# Designing a minibinder for a DUF2059 protein

The target is a DUF2059 domain-containing protein from Acinetobacter gerneri, possibly a single domain of it.

Target sequence: MKRYQYLLLSSFILIFSNSCFASPASKDTVYEVLHASKVDQIIKSMQNERYINFYSDSMIKGLKEANPNITQLQEQQIREHIKKYLQSTDFEIYFKNQLSWPFLSYFEEEELIHLLQIYEAPLAQQFFEQEYKRYLDLNDESFKKYSLTKDQDLEEKIQKMLNTL

Starting minibinder: MKPSKKFDKVLEVIKKKLIEIKEKLKKSKNKDFNPFANFVLYLAYRVIYYYTNGGTIPYDGDEDFEDSMDNAYEKFKKEE

In silico complex, binder last:
């Protein structure tokens, strides 16, 4: 008899139908939310030579601890490769992907569309302008807390790049 | 300028979602997002707080960013 098969299939359809109202987050919508929150200003600040020098100083310190025989010429070459990578489109893509993970992890698509509506409103845009000015100052201790020097995945990526030299 | 009833519903939906996310973060020992990813996620809490408090900054500038998120979460919970 197939009555229980129809009940199981019917239950599956009901579960699937309920899921049709909750679409998973799309990367495109997350990127729109990030853009509305002015993430491009963060990326541009990190591509500034002053920030790159701050980051490179941290990397060089770690490399010298692991390899004290690094010459001044090797240090200059390492700094130039770090600068070239951090100013590249590959870094921009990497960084946006890193920033997207919390939104991909915690939000459904419809919720992201709602968040985007909030972010695009004038008061939110004013808030983002004020917030980023504060947190991207290299002299601010809050910026040091959120700096790229705390990104272990980026550090590994750059070390692999340097190992091919 | 007072927001529309439709926009108020959008704000309420996001406030409830942010409460859910904070509860998940409390239960999870998952802190595997890089620090800037956390900063960007925490902006959602702060901008909603900014909207619901008349366009004021949610902290005095000495507050840790995670503390700012916790304060917004506690306010959102009380409004339920």

All structures and binding outcomes here are computed predictions, and none has been measured.

## Round 1: Position 40

Histidine in place of the binder's Val40 is predicted to boost binding. Both side chains reach from helix 2 to the target's Leu99 and Phe103. The changes lie elsewhere: the binder's Phe36, Tyr42 and Phe65 gain contact with the target's Leu148, Tyr146 and Arg134, respectively. The larger ring may fill the space better and help its neighbors settle. His40 is carried forward into the incumbent, the best design so far.

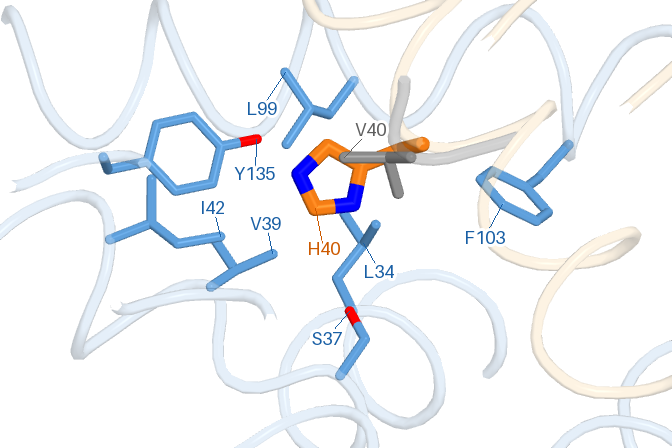
Histidine (orange) in place of the binder's Val40 (gray), with target residues in blue, including Leu99, Phe103 and Tyr135. Each close-up shows one of several predicted models, with close polar atoms joined by dashes; the text counts only contacts that most of the models share.

## Round 2: Position 39

Histidine in place of the binder's Phe39 is predicted to be neutral. Phenylalanine lies against the target's Tyr135 and Tyr146, while the smaller, more polar ring keeps only Tyr135. The binder's Pro35 and Tyr42 also leave Tyr146, and its Asn34 loses a hydrogen bond to the target's Gln98. These contacts appear dispensable here, but nothing is gained, so Phe39 stays.

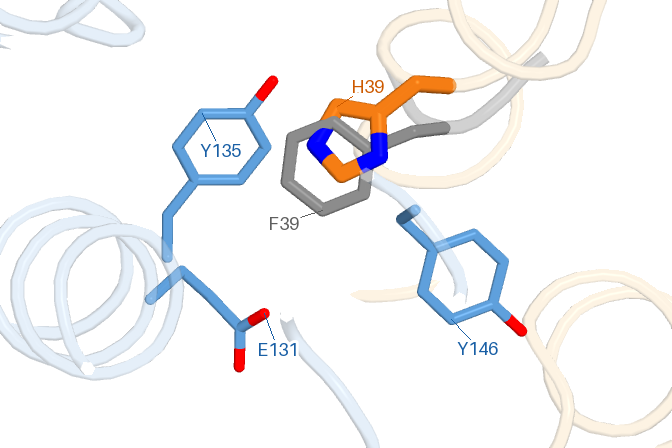
Histidine in place of the binder's Phe39, with the target's Glu131, Tyr135 and Tyr146.

## Round 3: Position 50

With histidine in place of Tyr50, the binder underperforms the incumbent in silico. This helix 2 tyrosine covers the target's Leu123 and Phe127, whereas histidine reaches only Leu123. Farther away, the binder's Phe65 loses the target's Arg134. A large aromatic ring probably suits this hydrophobic patch better than a small polar one, and Tyr50 is retained.

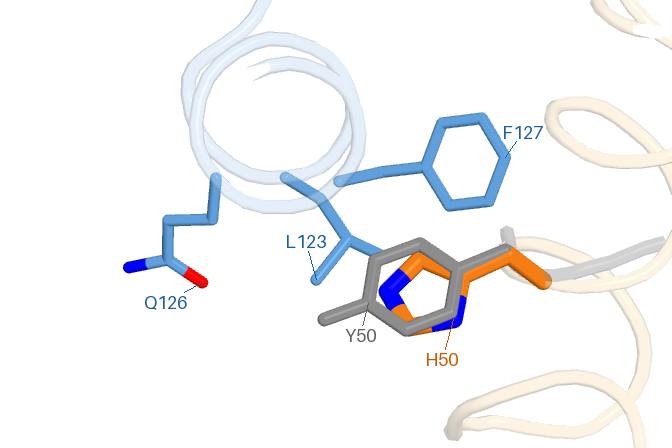
Histidine in place of the binder's Tyr50, with the target's Leu123, Gln126 and Phe127.

## Round 4: Position 66

Leucine in place of the binder's Glu66 is predicted to diminish binding sharply. The helix 3 glutamate only grazes the target's Tyr146, and leucine finds no lasting partner. The binder's Asn34, Tyr42 and Phe65 lose their respective contacts with the target's Gln98, Tyr146 and Arg134. The first two also disappear harmlessly in round 2, so the contacts do not readily explain so large a drop. Glu66 stays.

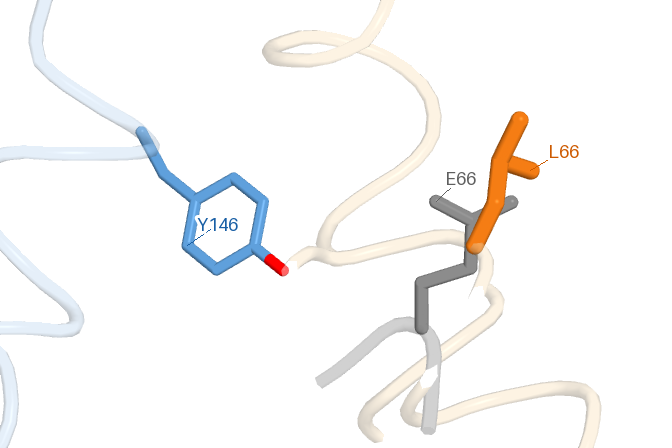
Leucine in place of the binder's Glu66, with the target's Tyr146.

## Round 5: Position 42

Phenylalanine in place of the binder's Tyr42 is predicted to be deleterious. Without its hydroxyl, this helix 2 ring no longer rests against the target's Tyr146. The binder's Leu43 also loses the target's Glu131, while its Met1 picks up the target's Pro122. The hydroxyl may help position this part of the binder, although round 2 suggests that the Tyr146 contact alone is not the reason. The incumbent keeps Tyr42.

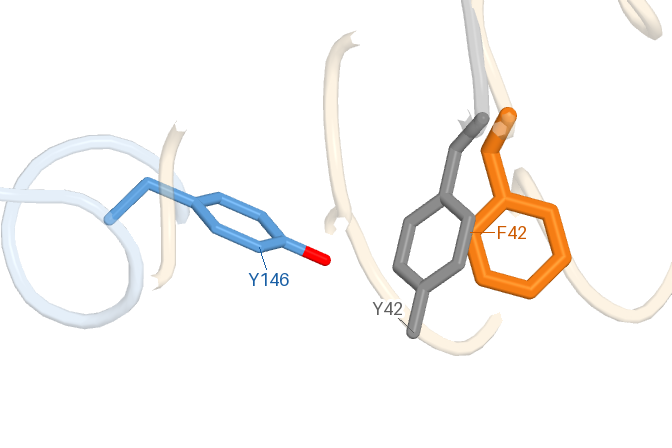
Phenylalanine in place of the binder's Tyr42, with the target's Tyr146.

## Round 6: Position 36

A binder with arginine in place of Phe36 outperforms the incumbent in silico. Near the start of helix 2, phenylalanine nestles among the target's Met46, Phe95, Leu99, Tyr135, Tyr146, Ser147 and Leu148. Arginine keeps Phe95 and Tyr146, hydrogen-bonds to the target's Tyr51 and the backbone of Tyr146, and forms a salt bridge with the target's Asp151.

The binder's His40 now hydrogen-bonds to Tyr146 too, and its Pro35 moves from Tyr146 to the target's Thr149. The binder's Tyr42 and Leu43 lose the target's Tyr146 and Glu131, respectively. This seemingly hydrophobic pocket has polar partners within reach, and arginine probably suits it by pairing a long aliphatic stem with a charged tip. Arg36 joins His40 in the incumbent.

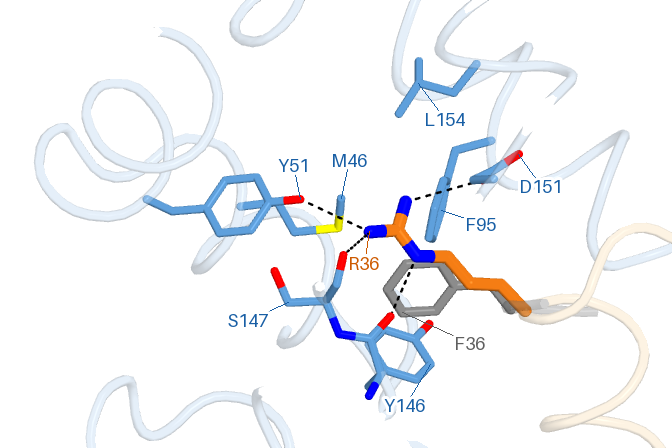
Arginine in place of the binder's Phe36, with target residues including Tyr51, Phe95, Tyr146 and Asp151.

## Round 7: Position 21

Alanine in place of the binder's Ile21 underperforms by a wide margin in silico. From helix 1, isoleucine spans the target's Tyr106 and Phe107, but alanine's methyl group reaches only Tyr106. The binder's Leu41 gains contact with Phe107, apparently without making up the loss. These aromatic rings seem to need hydrophobic bulk against them, and Ile21 stays.

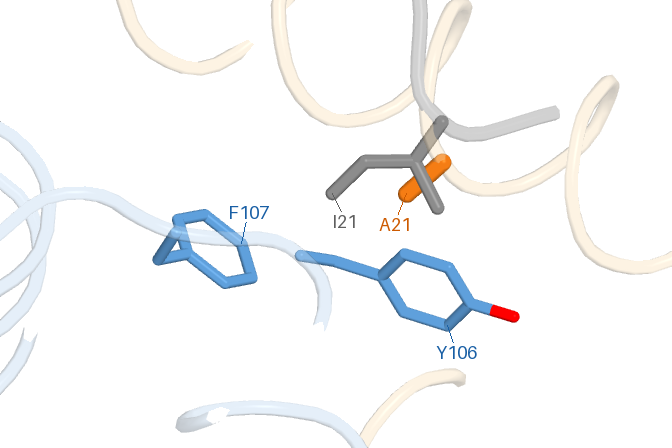
Alanine in place of the binder's Ile21, with the target's Tyr106 and Phe107.

## Round 8: Position 32

Glutamate in place of the binder's Asp32 leaves predicted binding essentially unchanged. Neither residue makes lasting contact with the target from this loop. The mutation keeps the charge and adds only a methylene group, so little effect is unsurprising. Asp32 remains.

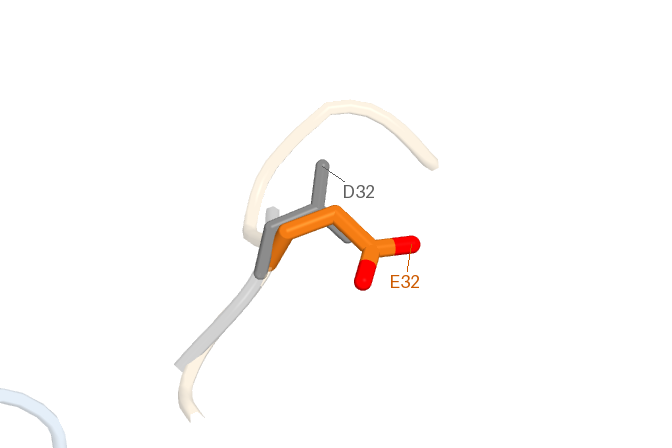
Glutamate in place of the binder's Asp32, with no target residue near enough to draw.

## Round 9: Position 64

Tryptophan in place of the binder's Asp64 is predicted to diminish binding. In the incumbent, this loop aspartate just brushes the target's Lys145, whereas tryptophan lies against the target's Ser142, Lys145 and Tyr146. The extra contact does not explain the outcome. Perhaps the negative charge near Lys145 is useful, or the bulky ring suits the loop poorly. Asp64 is kept.

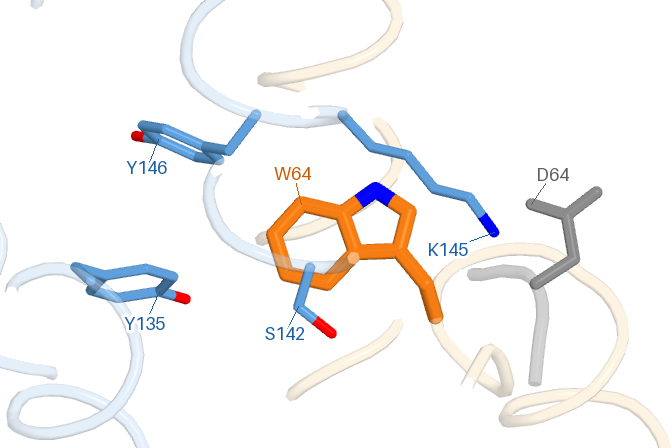
Tryptophan in place of the binder's Asp64, with the target's Tyr135, Ser142, Lys145 and Tyr146.

## Round 10: Position 80

Glutamine in place of the binder's Glu80 is predicted to be neutral. This is the last residue of the chain, and neither version has a steady partner on the target. Its charge seems to matter little, and the incumbent is unchanged.

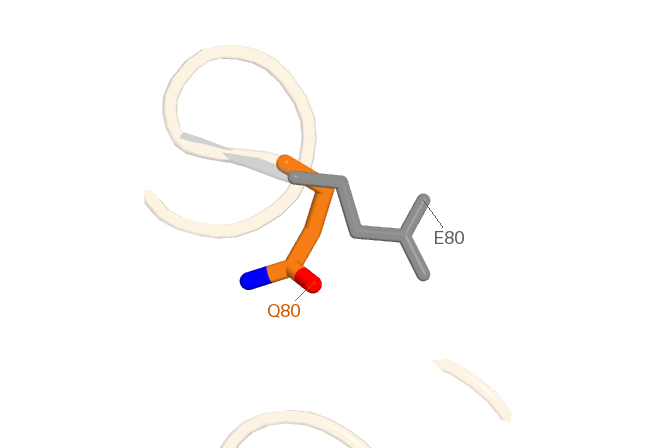
Glutamine in place of the binder's Glu80, with no target residue close enough to show.

## Round 11: Position 33

With alanine in place of Phe33, the binder performs about as well as the incumbent in silico. The loop phenylalanine rests on the target's Trp101, Pro102 and Tyr106, and alanine gives all of them up. Other binder residues also cover Pro102 and Tyr106, which may make the ring redundant. A contact can look substantial yet contribute little to predicted binding. Phe33 stays.

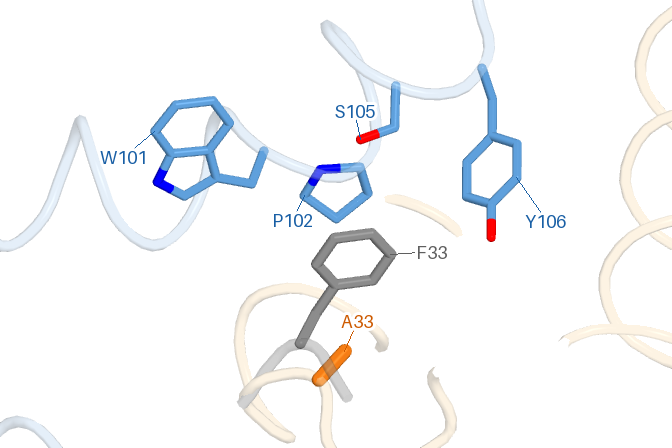
Alanine in place of the binder's Phe33, with the target's Trp101, Pro102, Ser105 and Tyr106.

## Round 12: Position 10

Glutamate in place of the binder's Val10 makes little difference to predicted binding. On helix 1, valine touches the target's His114 and Ile118, while glutamate keeps only His114. The binder's Ile14 also loses Ile118, and its Ala44 loses a backbone hydrogen bond to the target's Tyr119. Meanwhile the binder's Met1, Phe7 and Asn34 gain the target's Leu123, Gln117 and Thr149, respectively. These shifts may offset one another, and Val10 is retained.

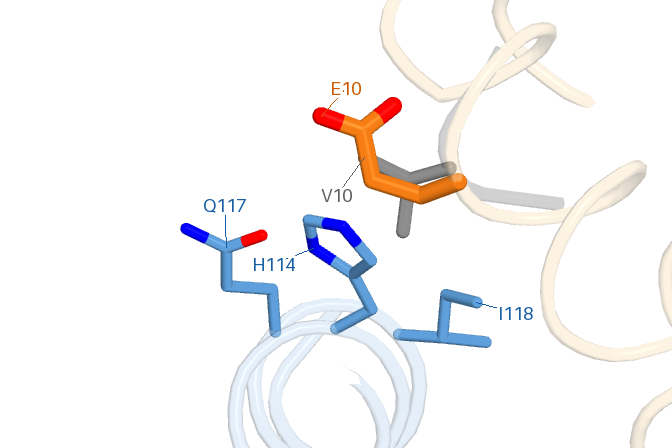
Glutamate in place of the binder's Val10, with the target's His114, Gln117 and Ile118.

## Round 13: Position 10

Isoleucine in place of the binder's Val10 is predicted to be neutral. The slightly larger side chain meets the same target residues, His114 and Ile118. Since both a charged residue and a larger hydrophobic one are tolerated, this position probably lies at the forgiving rim of the interface. Val10 stays again.

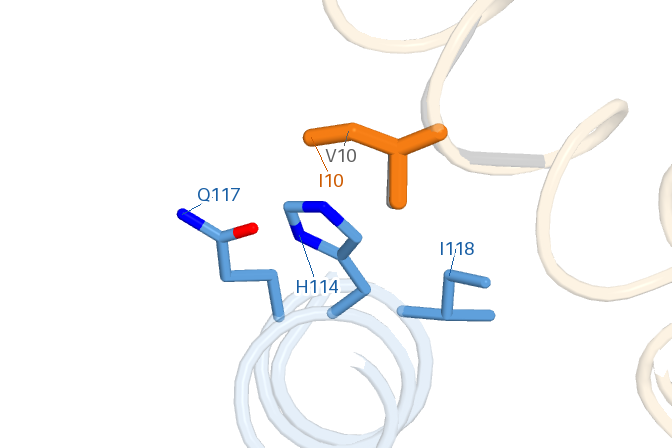
Isoleucine in place of the binder's Val10, beside the target's His114, Gln117 and Ile118.

## Round 14: Position 51

Phenylalanine in place of the binder's Tyr51 matches the incumbent in silico. Late in helix 2, either ring lies against the target's Ile118, Leu123 and Ala124, and phenylalanine adds Ala121. On this nonpolar surface the ring seems to do the work, with the hydroxyl optional, unlike at position 42. The binder keeps Tyr51.

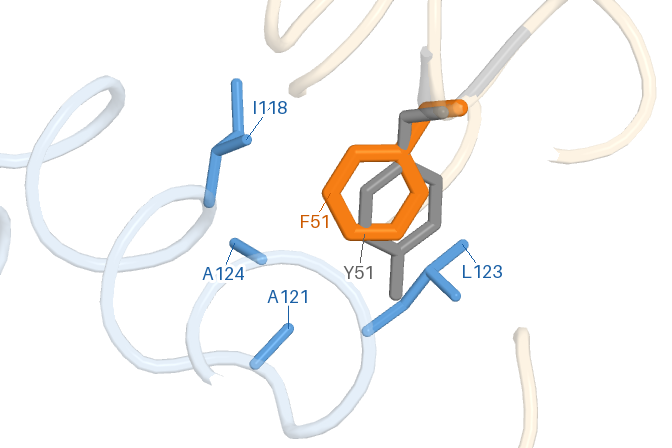
Phenylalanine in place of the binder's Tyr51, with the target's Ile118, Ala121, Leu123 and Ala124.

## Round 15: Position 35

Glutamate in place of the binder's Pro35 is predicted to be strongly deleterious. At the start of helix 2, proline sits against the target's Thr149. Glutamate makes no steady contact, even with the target's Lys145 and Lys150 nearby. The binder's Arg36 loses both its packing and its backbone hydrogen bond with the target's Tyr146, and the binder's Ile14 loses the target's Glu111. An acidic neighbor may disturb the way Arg36 sits in its pocket. Pro35 remains.

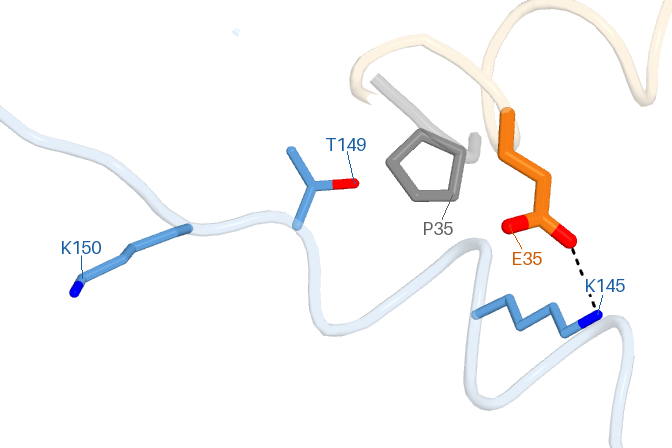
Glutamate in place of the binder's Pro35, with the target's Lys145, Thr149 and Lys150.

## Round 16: Position 65

Predicted binding holds steady with leucine in place of the binder's Phe65. The helix 3 ring leans on the target's Lys145 and Tyr146, while leucine only skims the target's Tyr135. The binder's Asn34 gains contact with the target's Thr149. The ring's contacts appear to be secondary, but leucine offers no advantage and is not adopted.

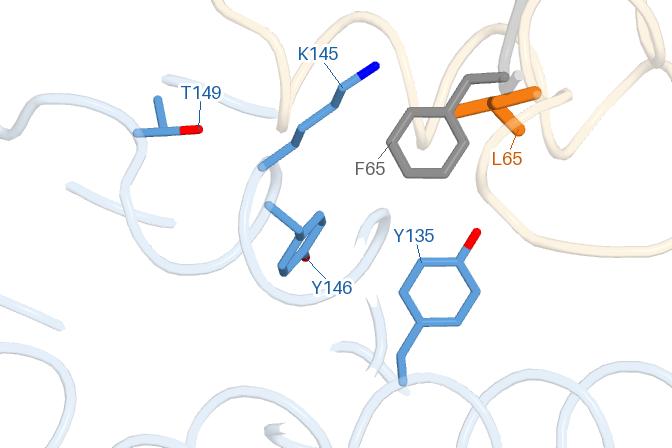
Leucine in place of the binder's Phe65, with the target's Tyr135, Lys145, Tyr146 and Thr149.

## Round 17: Position 35

Isoleucine in place of the binder's Pro35 is predicted to be neutral. It trades the target's Thr149 for Lys145, and the binder's Tyr51 gains a hydrogen bond to the backbone of the target's Leu123. Arg36 keeps its contacts. Neither proline nor the Thr149 contact seems essential, which points to glutamate's charge or polarity as the trouble in round 15. Pro35 is kept.

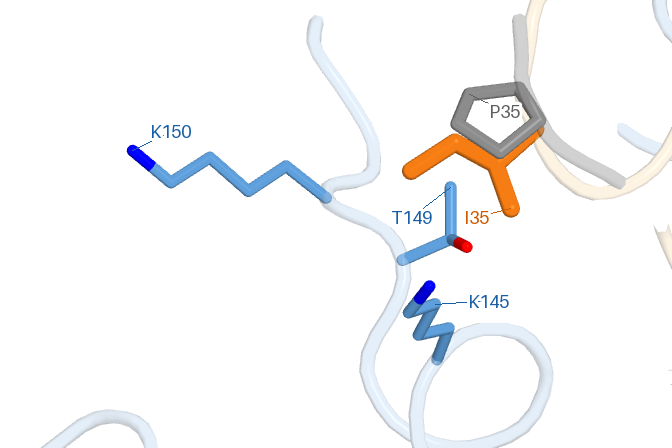
Isoleucine in place of the binder's Pro35, beside the target's Lys145, Thr149 and Lys150.

## Round 18: Position 11

Arginine in place of the binder's Leu11 is predicted to diminish binding greatly. Leucine presses from helix 1 onto the target's Ile118, which arginine hardly reaches. The binder's Phe7 slips from Ile118 to the target's Gln117, and the binder's Tyr51 loses the target's Ala124, although its Pro3 gains the target's Leu123. Unlike at position 36, arginine finds no polar partner, and it probably disrupts a hydrophobic cluster. Leu11 stays.

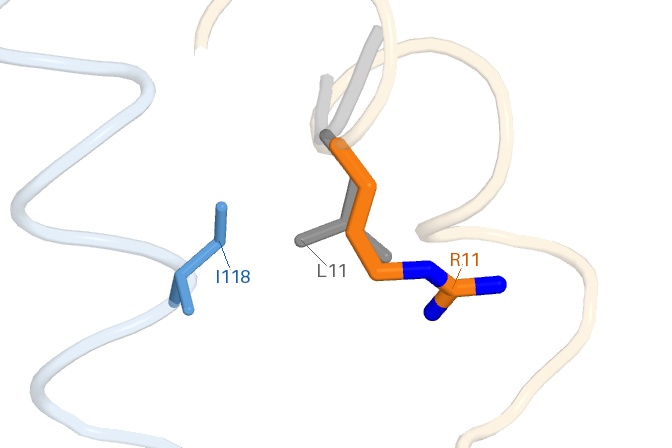
Arginine in place of the binder's Leu11, with the target's Ile118.

## The final design

The best design overall comes from round 6 and carries histidine in place of Val40 and arginine in place of Phe36. It outperforms the starting design in silico, and its interface is predicted with confidence.

Final sequence: MKPSKKFDKVLEVIKKKLIEIKEKLKKSKNKDFNPRANFHLYLAYRVIYYYTNGGTIPYDGDEDFEDSMDNAYEKFKKEE

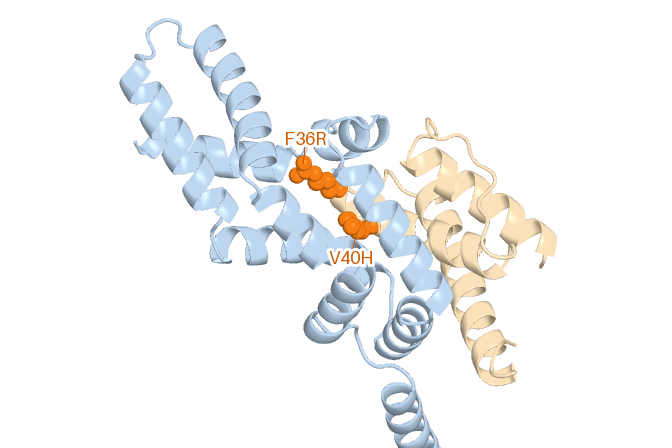
The final complex, with the target in pale blue, the binder in pale orange and the side chains that differ from the start as orange spheres.

## What this target wants from a binder

The predictions favor two helices with hydrophobic faces, anchored by a polar network at one end. On binder helix 2, they favor arginine at 36, reaching the target's Tyr51, Tyr146 and Asp151, and histidine at 40, against the target's Leu99 and Phe103 and hydrogen-bonded to Tyr146. They also favor tyrosine at binder position 50, over the target's Leu123 and Phe127, and at 42, for less clear reasons. Either tyrosine or phenylalanine serves at 51.

On binder helix 1, they favor sizable hydrophobic side chains: leucine at 11 against the target's Ile118, and isoleucine at 21 against the target's Tyr106 and Phe107. The binder's Ile14, Val47 and Lys17, which forms a salt bridge with the target's Glu111, also line the modelled interface but are untested. Binder positions 10, 32, 33, 39, 65 and 80 tolerate the mutations tried.

The predictions argue against a positive charge at binder position 11, a small side chain at 21, and an acidic one at 35, where nonpolar proline and isoleucine both fit. They also disfavor replacing the binder's Asp64 with tryptophan or its Glu66 with leucine, even though both acidic residues have little contact with the target.